# Design review: a nanobody against N-acetylglutamate synthase

Target, N-acetylglutamate synthase: MSRSLDGLVLAPVADQAPGQVGTRTRFTYHEEDGVIWADYAGGDVVRGHLVGTREGDRLDFRYVQLKHDGTTSSGHCVSTVLALPDGRVRLEETWSWESQEGSGTSVVEQVTEHDG

Starting nanobody, numbered sequentially along the chain: QLQLVESGGGLVQAGGSMRLSCAASGFTFINSMGWHRQAPGKQRELVAKIKGGTPTYDDSVKGRFTISRDNTKNTVYLQMNSLKVEDTAVYYCAAYVEGRYFTDEYWGQGTQVTVSS

All structures and binding effects described here were predicted by a model, and none was measured in an experiment.

## Step 1: F29K, E98M, G99F, R100L

Together, F29K, E98M, G99F and R100L were predicted to render the nanobody far less potent at binding than the starting design, which remained the reference. The variant could not be placed reliably on the target. In the reference, binder E98 and R100 formed salt bridges with target K67 and E93, respectively. Removing those charges may have contributed, although the mutations were not separated.

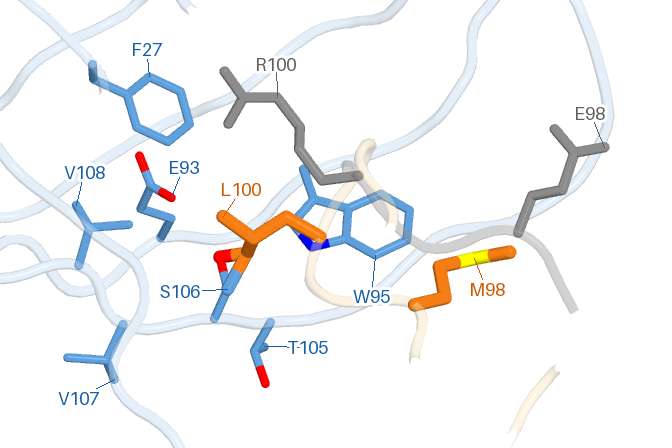
R100L and E98M near target F27, E93 and W95, with old side chains in gray, new ones in orange and target residues in blue. Dashes in these pictures mark polar contacts in a single prediction; the discussion ignores those that don't recur across predictions.

## Step 2: F29E, E98R, R100K, Y101F

Against the target, F29E, E98R, R100K and Y101F made for a much worse predicted binder and were dropped. No dependable complex emerged, so only the old contacts offered clues. F29E put an acid where the binder had touched target E101, and E98R put a positive charge where it had paired with target K67. Repulsion at either site was plausible.

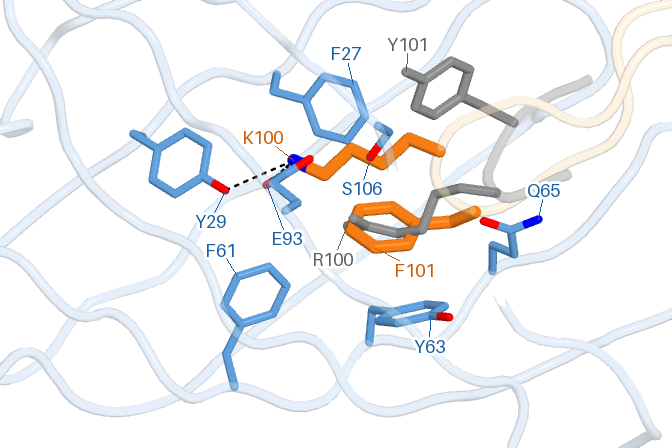
R100K and Y101F beside target F27, Y63, Q65 and E93.

## Step 3: S32R, G52Y, F102Y, D104N

When S32R, G52Y, F102Y and D104N were modeled, they appeared to leave binding essentially unaffected, and the reference stood. Binder Y52 gained contact with target Q100, while binder Y102 lay against target P12, A17, Q20 and G43 and hydrogen-bonded to the T25 backbone. Binder R32 only grazed target D69, and position 104 stayed clear of the target. The added contact brought no net benefit.

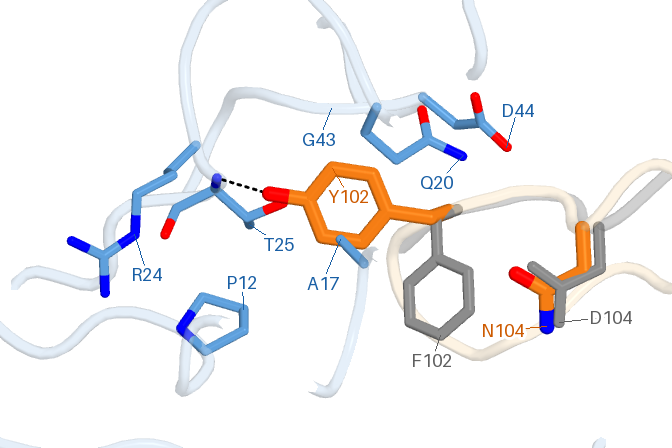
F102Y and D104N with target P12, A17, Q20 and T25.

## Step 4: E98V

For the E98V variant, the interface was predicted to bind worse, and the glutamate was retained. In CDR3, binder E98 had formed a salt bridge with target K67, a hydrogen bond to target Q100 and a backbone hydrogen bond to target W97. Valine's short, nonpolar side chain cannot replace a carboxylate, which probably mattered, though the variant's placement was too uncertain to inspect.

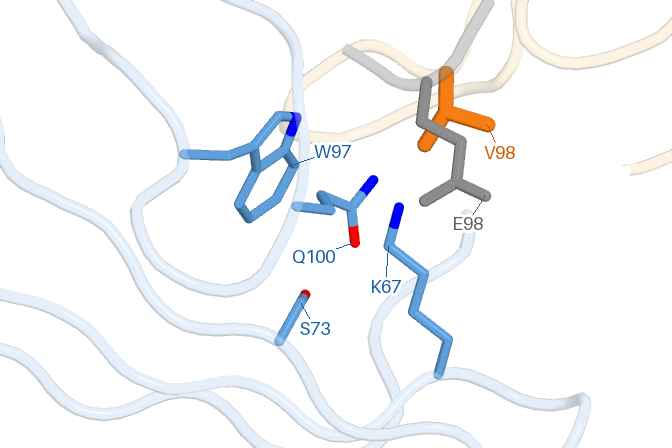
E98V among target K67, W97 and Q100.

## Step 5: F29V, G52Y, R100W, Y101F

The combination of F29V, G52Y, R100W and Y101F was likely an improvement, according to the model, and became the reference. Binder R100 had rested on target Y63 and W95 and paired with E93. Tryptophan gave up that salt bridge but filled a largely aromatic pocket formed by target F27, Y40, L50, F61, Y63, C77, E93 and W95, with hydrogen bonds to Y40 and Q65.

Binder F101 kept the tyrosine's packing against target P12, T25 and F27 and added S106, but lacked its backbone bond to target D44. Binder V29 still touched target E101, and binder Y52 brushed target Q100. The nanobody also shifted, pairing its K51 with target D69 while its E98 lost the bridge to target K67. Pocket filling was the most plausible source of the gain, but this step did not isolate it.

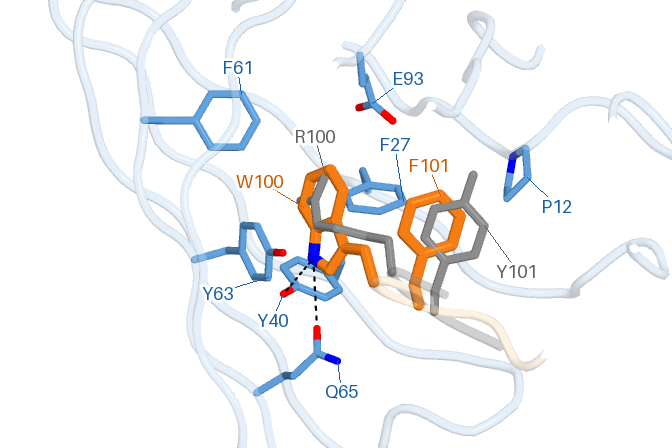
R100W and Y101F with target P12, F27, Y40, F61 and Y63.

## Step 6: Y106L

Had Y106L gone ahead, the reference was expected to remain the better binder, so tyrosine stayed. Binder Y106, at the end of CDR3, had no persistent target contact, and leucine only skimmed target P18. Binder E98 regained its bridge to target K67 as binder K51 lost its bridge to target D69. These contacts did not clearly explain the decline.

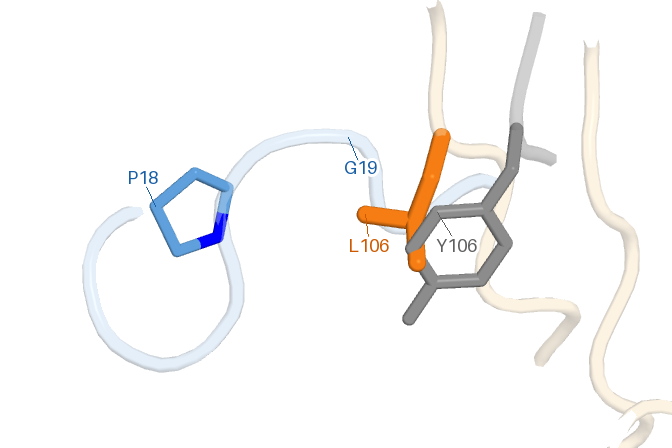
Y106L near target P18 and G19.

## Step 7: W100K

W100K was predicted to make the nanobody less potent at binding than the reference and was not kept. Lysine formed a salt bridge with target E93 and touched Y63 and W95, but abandoned target F27, Y40, L50, F61 and C77. This single mutation suggested that the pocket rewarded a broad ring system more than a complementary charge on a slender chain.

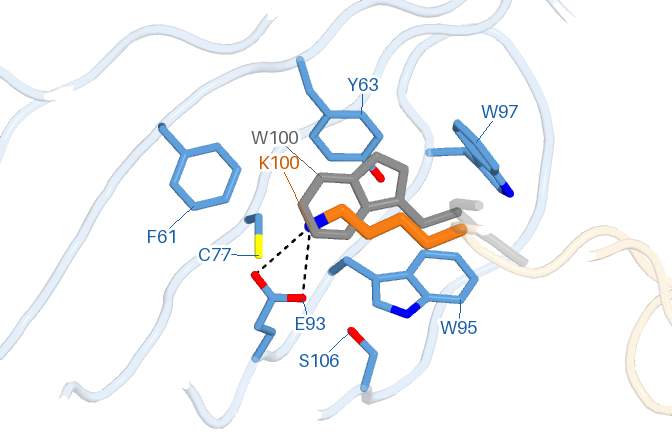
W100K with target F61, Y63, C77, E93 and W95.

## Step 8: E98T, W100F, F101N, E105M

E98T, W100F, F101N and E105M made for a worse binder in the model, leaving the reference in place. Binder F100 preserved much of the pocket packing but missed target L50 and the side-chain hydrogen bonds to target Y40 and Q65. Binder T98 lost the bond to target Q100. New hydrogen bonds from binder N101 to target T25 and E93, and from the binder M105 backbone to target V21, apparently did not compensate.

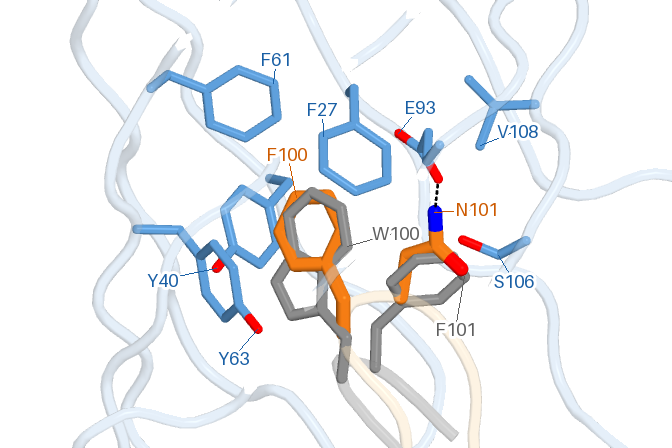
W100F and F101N among target F27, Y40, Y63 and E93.

## Step 9: V29Q, F101T, T103N, D104S

Modeled together, V29Q, F101T, T103N and D104S appeared to impair binding and were set aside. Binder T101 still touched target F27 and made a backbone bond to target T23, but no longer covered P12, T25 or S106. Binder Q29 met target G102 instead of E101, and binder N103 gained a backbone bond with target V21. Losing the ring may have been costly, although the bond from binder E98 to target W97 and the bridge from binder K51 to target D69 also disappeared.

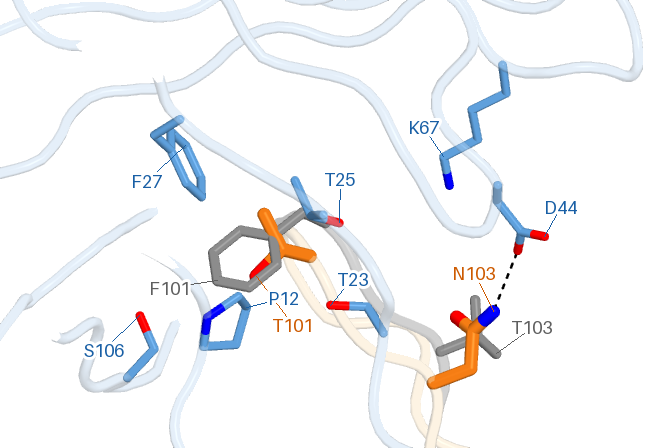
F101T and T103N with target P12, T23, T25, F27 and D44.

## Step 10: G99R

With G99R, the interface was computed to bind better, and this variant became the reference. Glycine had made only glancing contact with target K67, W95 and W97, whereas arginine lay against W95. A long cationic side chain suits the electron-rich face of tryptophan, and replacing glycine may also have steadied CDR3. Binder E98 recovered its bridge to target K67 and binder F101 gained a backbone bond with target D44, while binder F102 left target W95.

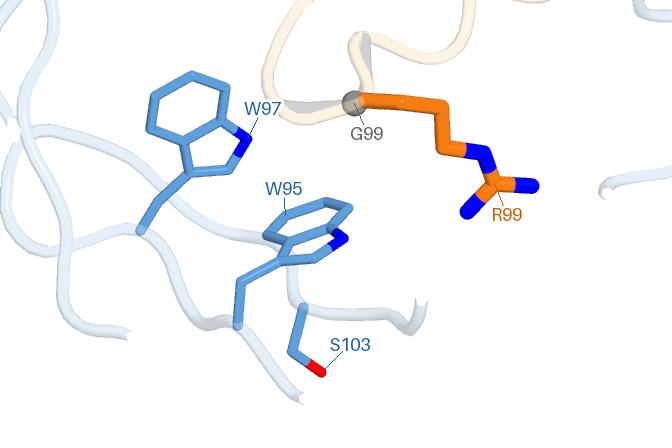
G99R beside target W95, W97 and S103.

## Step 11: V29Y, N31G, Y52F, F101S

The set V29Y, N31G, Y52F and F101S was a large predicted setback and was discarded. Binder S101 hydrogen-bonded to target T25 but gave up the phenylalanine's packing against target P12, T23, F27 and S106. Binder Y29 touched target G102, while binder G31 and F52 lost what had been faint contacts. The missing ring was again a likely cause, though not the only possible one.

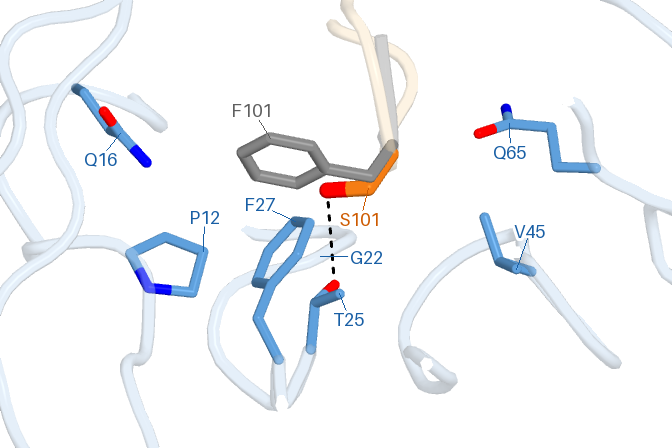
F101S with target P12, T25 and F27.

## Step 12: K51Y, R99N, W100R, F101Y

Had K51Y, R99N, W100R and F101Y been adopted, the result was expected to bind less well than the reference, which was kept. Binder R100 paired with target E93 but filled less of the pocket, and binder N99 scarcely reached target W95. Binder Y51 and Y101 added hydrogen bonds to target Q100 and E93, respectively. As in step 7, polar gains seemed not to repay lost packing.

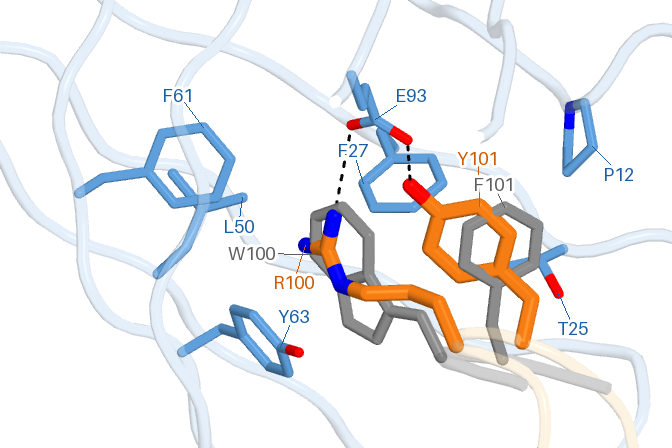
W100R and F101Y among target F27, L50, F61, Y63 and E93.

## Step 13: F101G

F101G was predicted to leave the nanobody far less potent at binding, so phenylalanine stayed. Its ring had covered target P12, T23, T25, F27 and S106, whereas glycine made only marginal contacts. Neighboring binder W100 also lost its hydrogen bonds to target Q65. This isolated the importance of F101 and suggested that it both buried target surface and helped position the tryptophan.

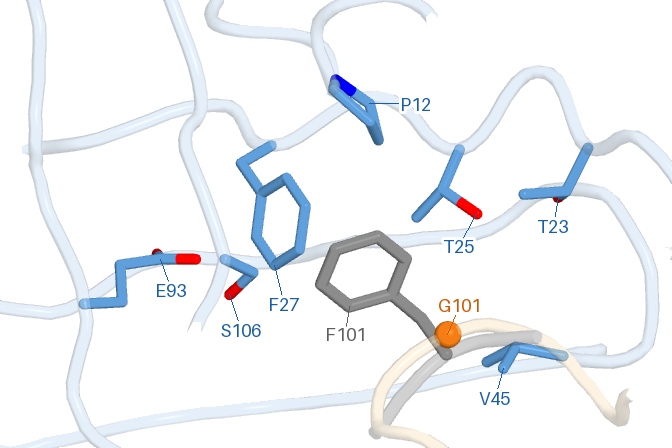
F101G with target P12, T23, T25, F27 and S106.

## Step 14: K51R

Against the target, K51R made for a better predicted binder and was carried forward as the reference. The CDR2 lysine had paired with target D69 but sat close to the like charge of target K67. Arginine instead rested on target T71 and hydrogen-bonded to target Q100. Its longer reach and the relief of repulsion probably outweighed losing the salt bridge and the backbone bond between binder F101 and target D44.

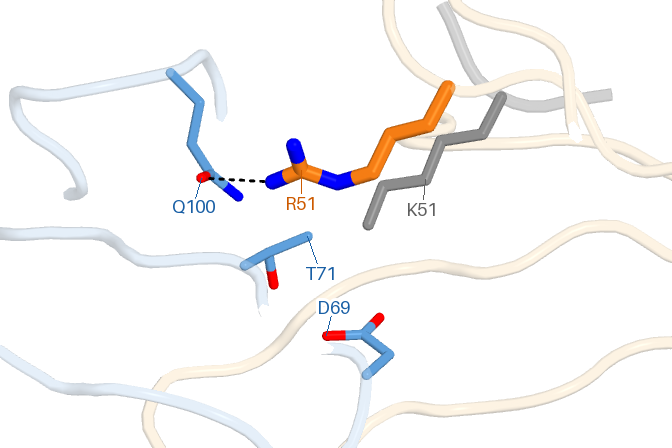
K51R near target D69, T71 and Q100.

## Step 15: E98F

In the model, E98F appeared to impair binding severely, and it was rejected. Phenylalanine kept the backbone bond to target W97 but could neither pair with target K67 nor hydrogen-bond to target Q100. Binder R51 also lost its hold on target T71 and Q100. Together with step 4, this suggested that the glutamate supported a polar network that hydrophobic side chains could not maintain.

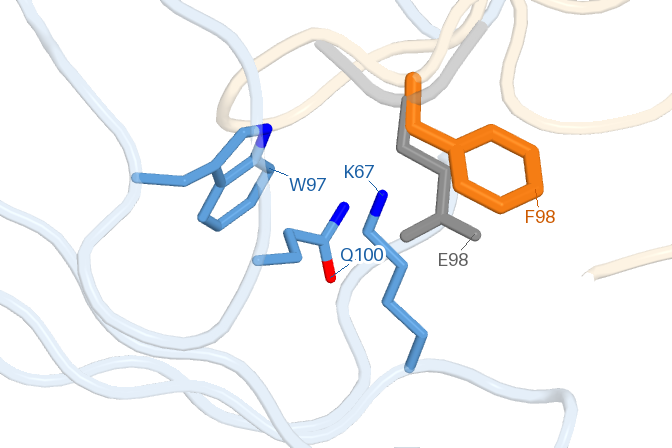
E98F beside target K67, W97 and Q100.

## Step 16: N31W, R51L, Y52N, D104Y

For the variant with N31W, R51L, Y52N and D104Y, the interface was predicted to bind far worse, and the reference held. Binder W31 and L51 settled against target D69 and T71, and binder Y104 engaged target Q20. However, the hydrogen bonds from binder N31 to the target E101 backbone and from binder R51 to target Q100 vanished, as did the packing of binder Y52 on that glutamine. Hydrophobic bulk seemed a poor substitute on this polar surface.

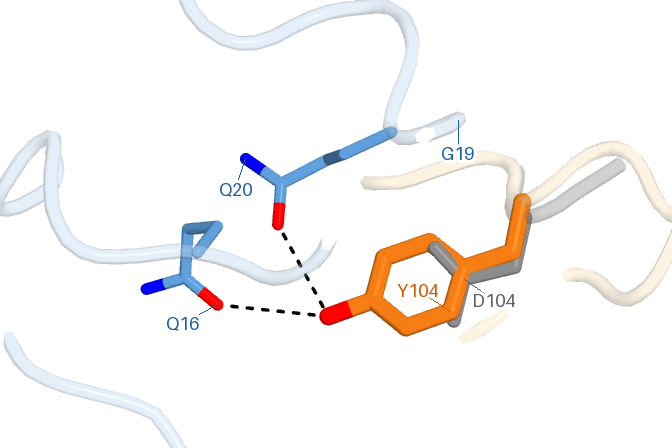
D104Y with target Q16, G19 and Q20.

## Step 17: R51L

R51L alone was likely a major setback for predicted binding, and arginine was retained. Leucine found no lasting contact where arginine had engaged target T71 and Q100, and binder V29 and Y52 lost their packing too. Arginine may therefore have helped seat CDR1 and CDR2, and its removal could have accounted for much of the decline in step 16.

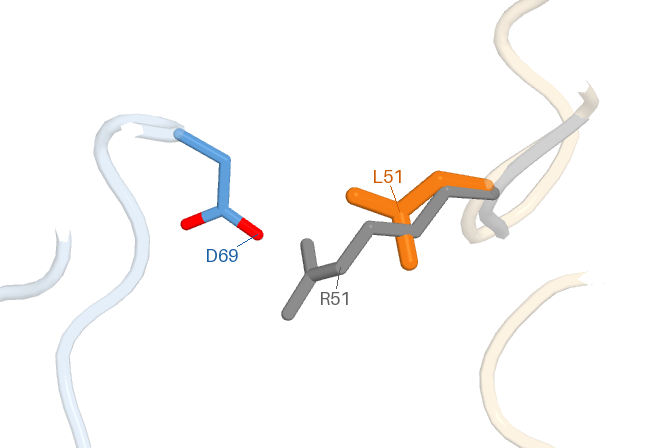
R51L near target D69, with the old binder overlaid on the new pose.

## Step 18: N31D

Had N31D gone ahead, it was expected roughly to match the reference, which stayed unchanged. In CDR1, asparagine had hydrogen-bonded to the backbone of target E101. Aspartate bonded to target Q100 instead, while binder V29 lost contact with target G102. Trading one polar contact for another appeared to cost little.

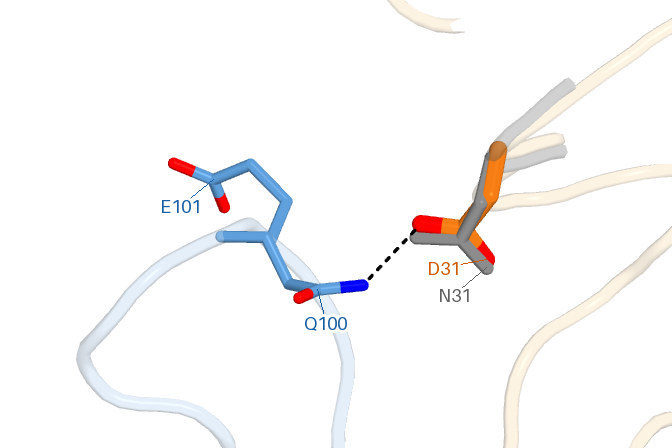
N31D beside target Q100 and E101.

## The best design and what the target wants

The best design came from step 14. It carried F29V, K51R, G52Y, G99R, R100W and Y101F, had a confidently modeled interface, and was predicted to bind far better than the starting nanobody.

Final sequence: QLQLVESGGGLVQAGGSMRLSCAASGFTVINSMGWHRQAPGKQRELVAKIRYGTPTYDDSVKGRFTISRDNTKNTVYLQMNSLKVEDTAVYYCAAYVERWFFTDEYWGQGTQVTVSS

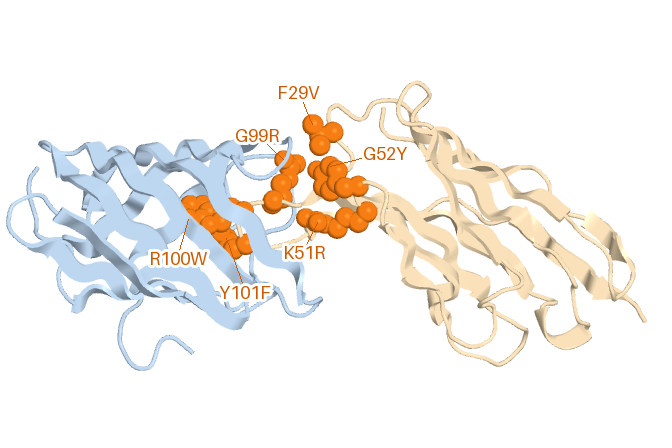
The whole final complex, with the target in pale blue, the binder in pale orange and side chains that differ from the start as orange spheres.

The predictions favored an aromatic core in CDR3: tryptophan at binder position 100 for the pocket around target Y40, F61, Y63 and W95, and phenylalanine at 101 to cover target P12, T25 and F27. Around that core they favored arginine at binder position 99 against target W95, glutamate at 98 for target K67 and Q100, and arginine at 51 for target T71 and Q100. Binder position 31 accepted asparagine or aspartate, while the contributions of binder V29 and Y52 were never isolated.

The predictions argued against trading binder W100 for a salt bridge, putting small side chains at 101, or placing hydrophobic residues at 98 or leucine at 51. Extra contacts at the edge of the interface did not rescue variants that gave up these central interactions.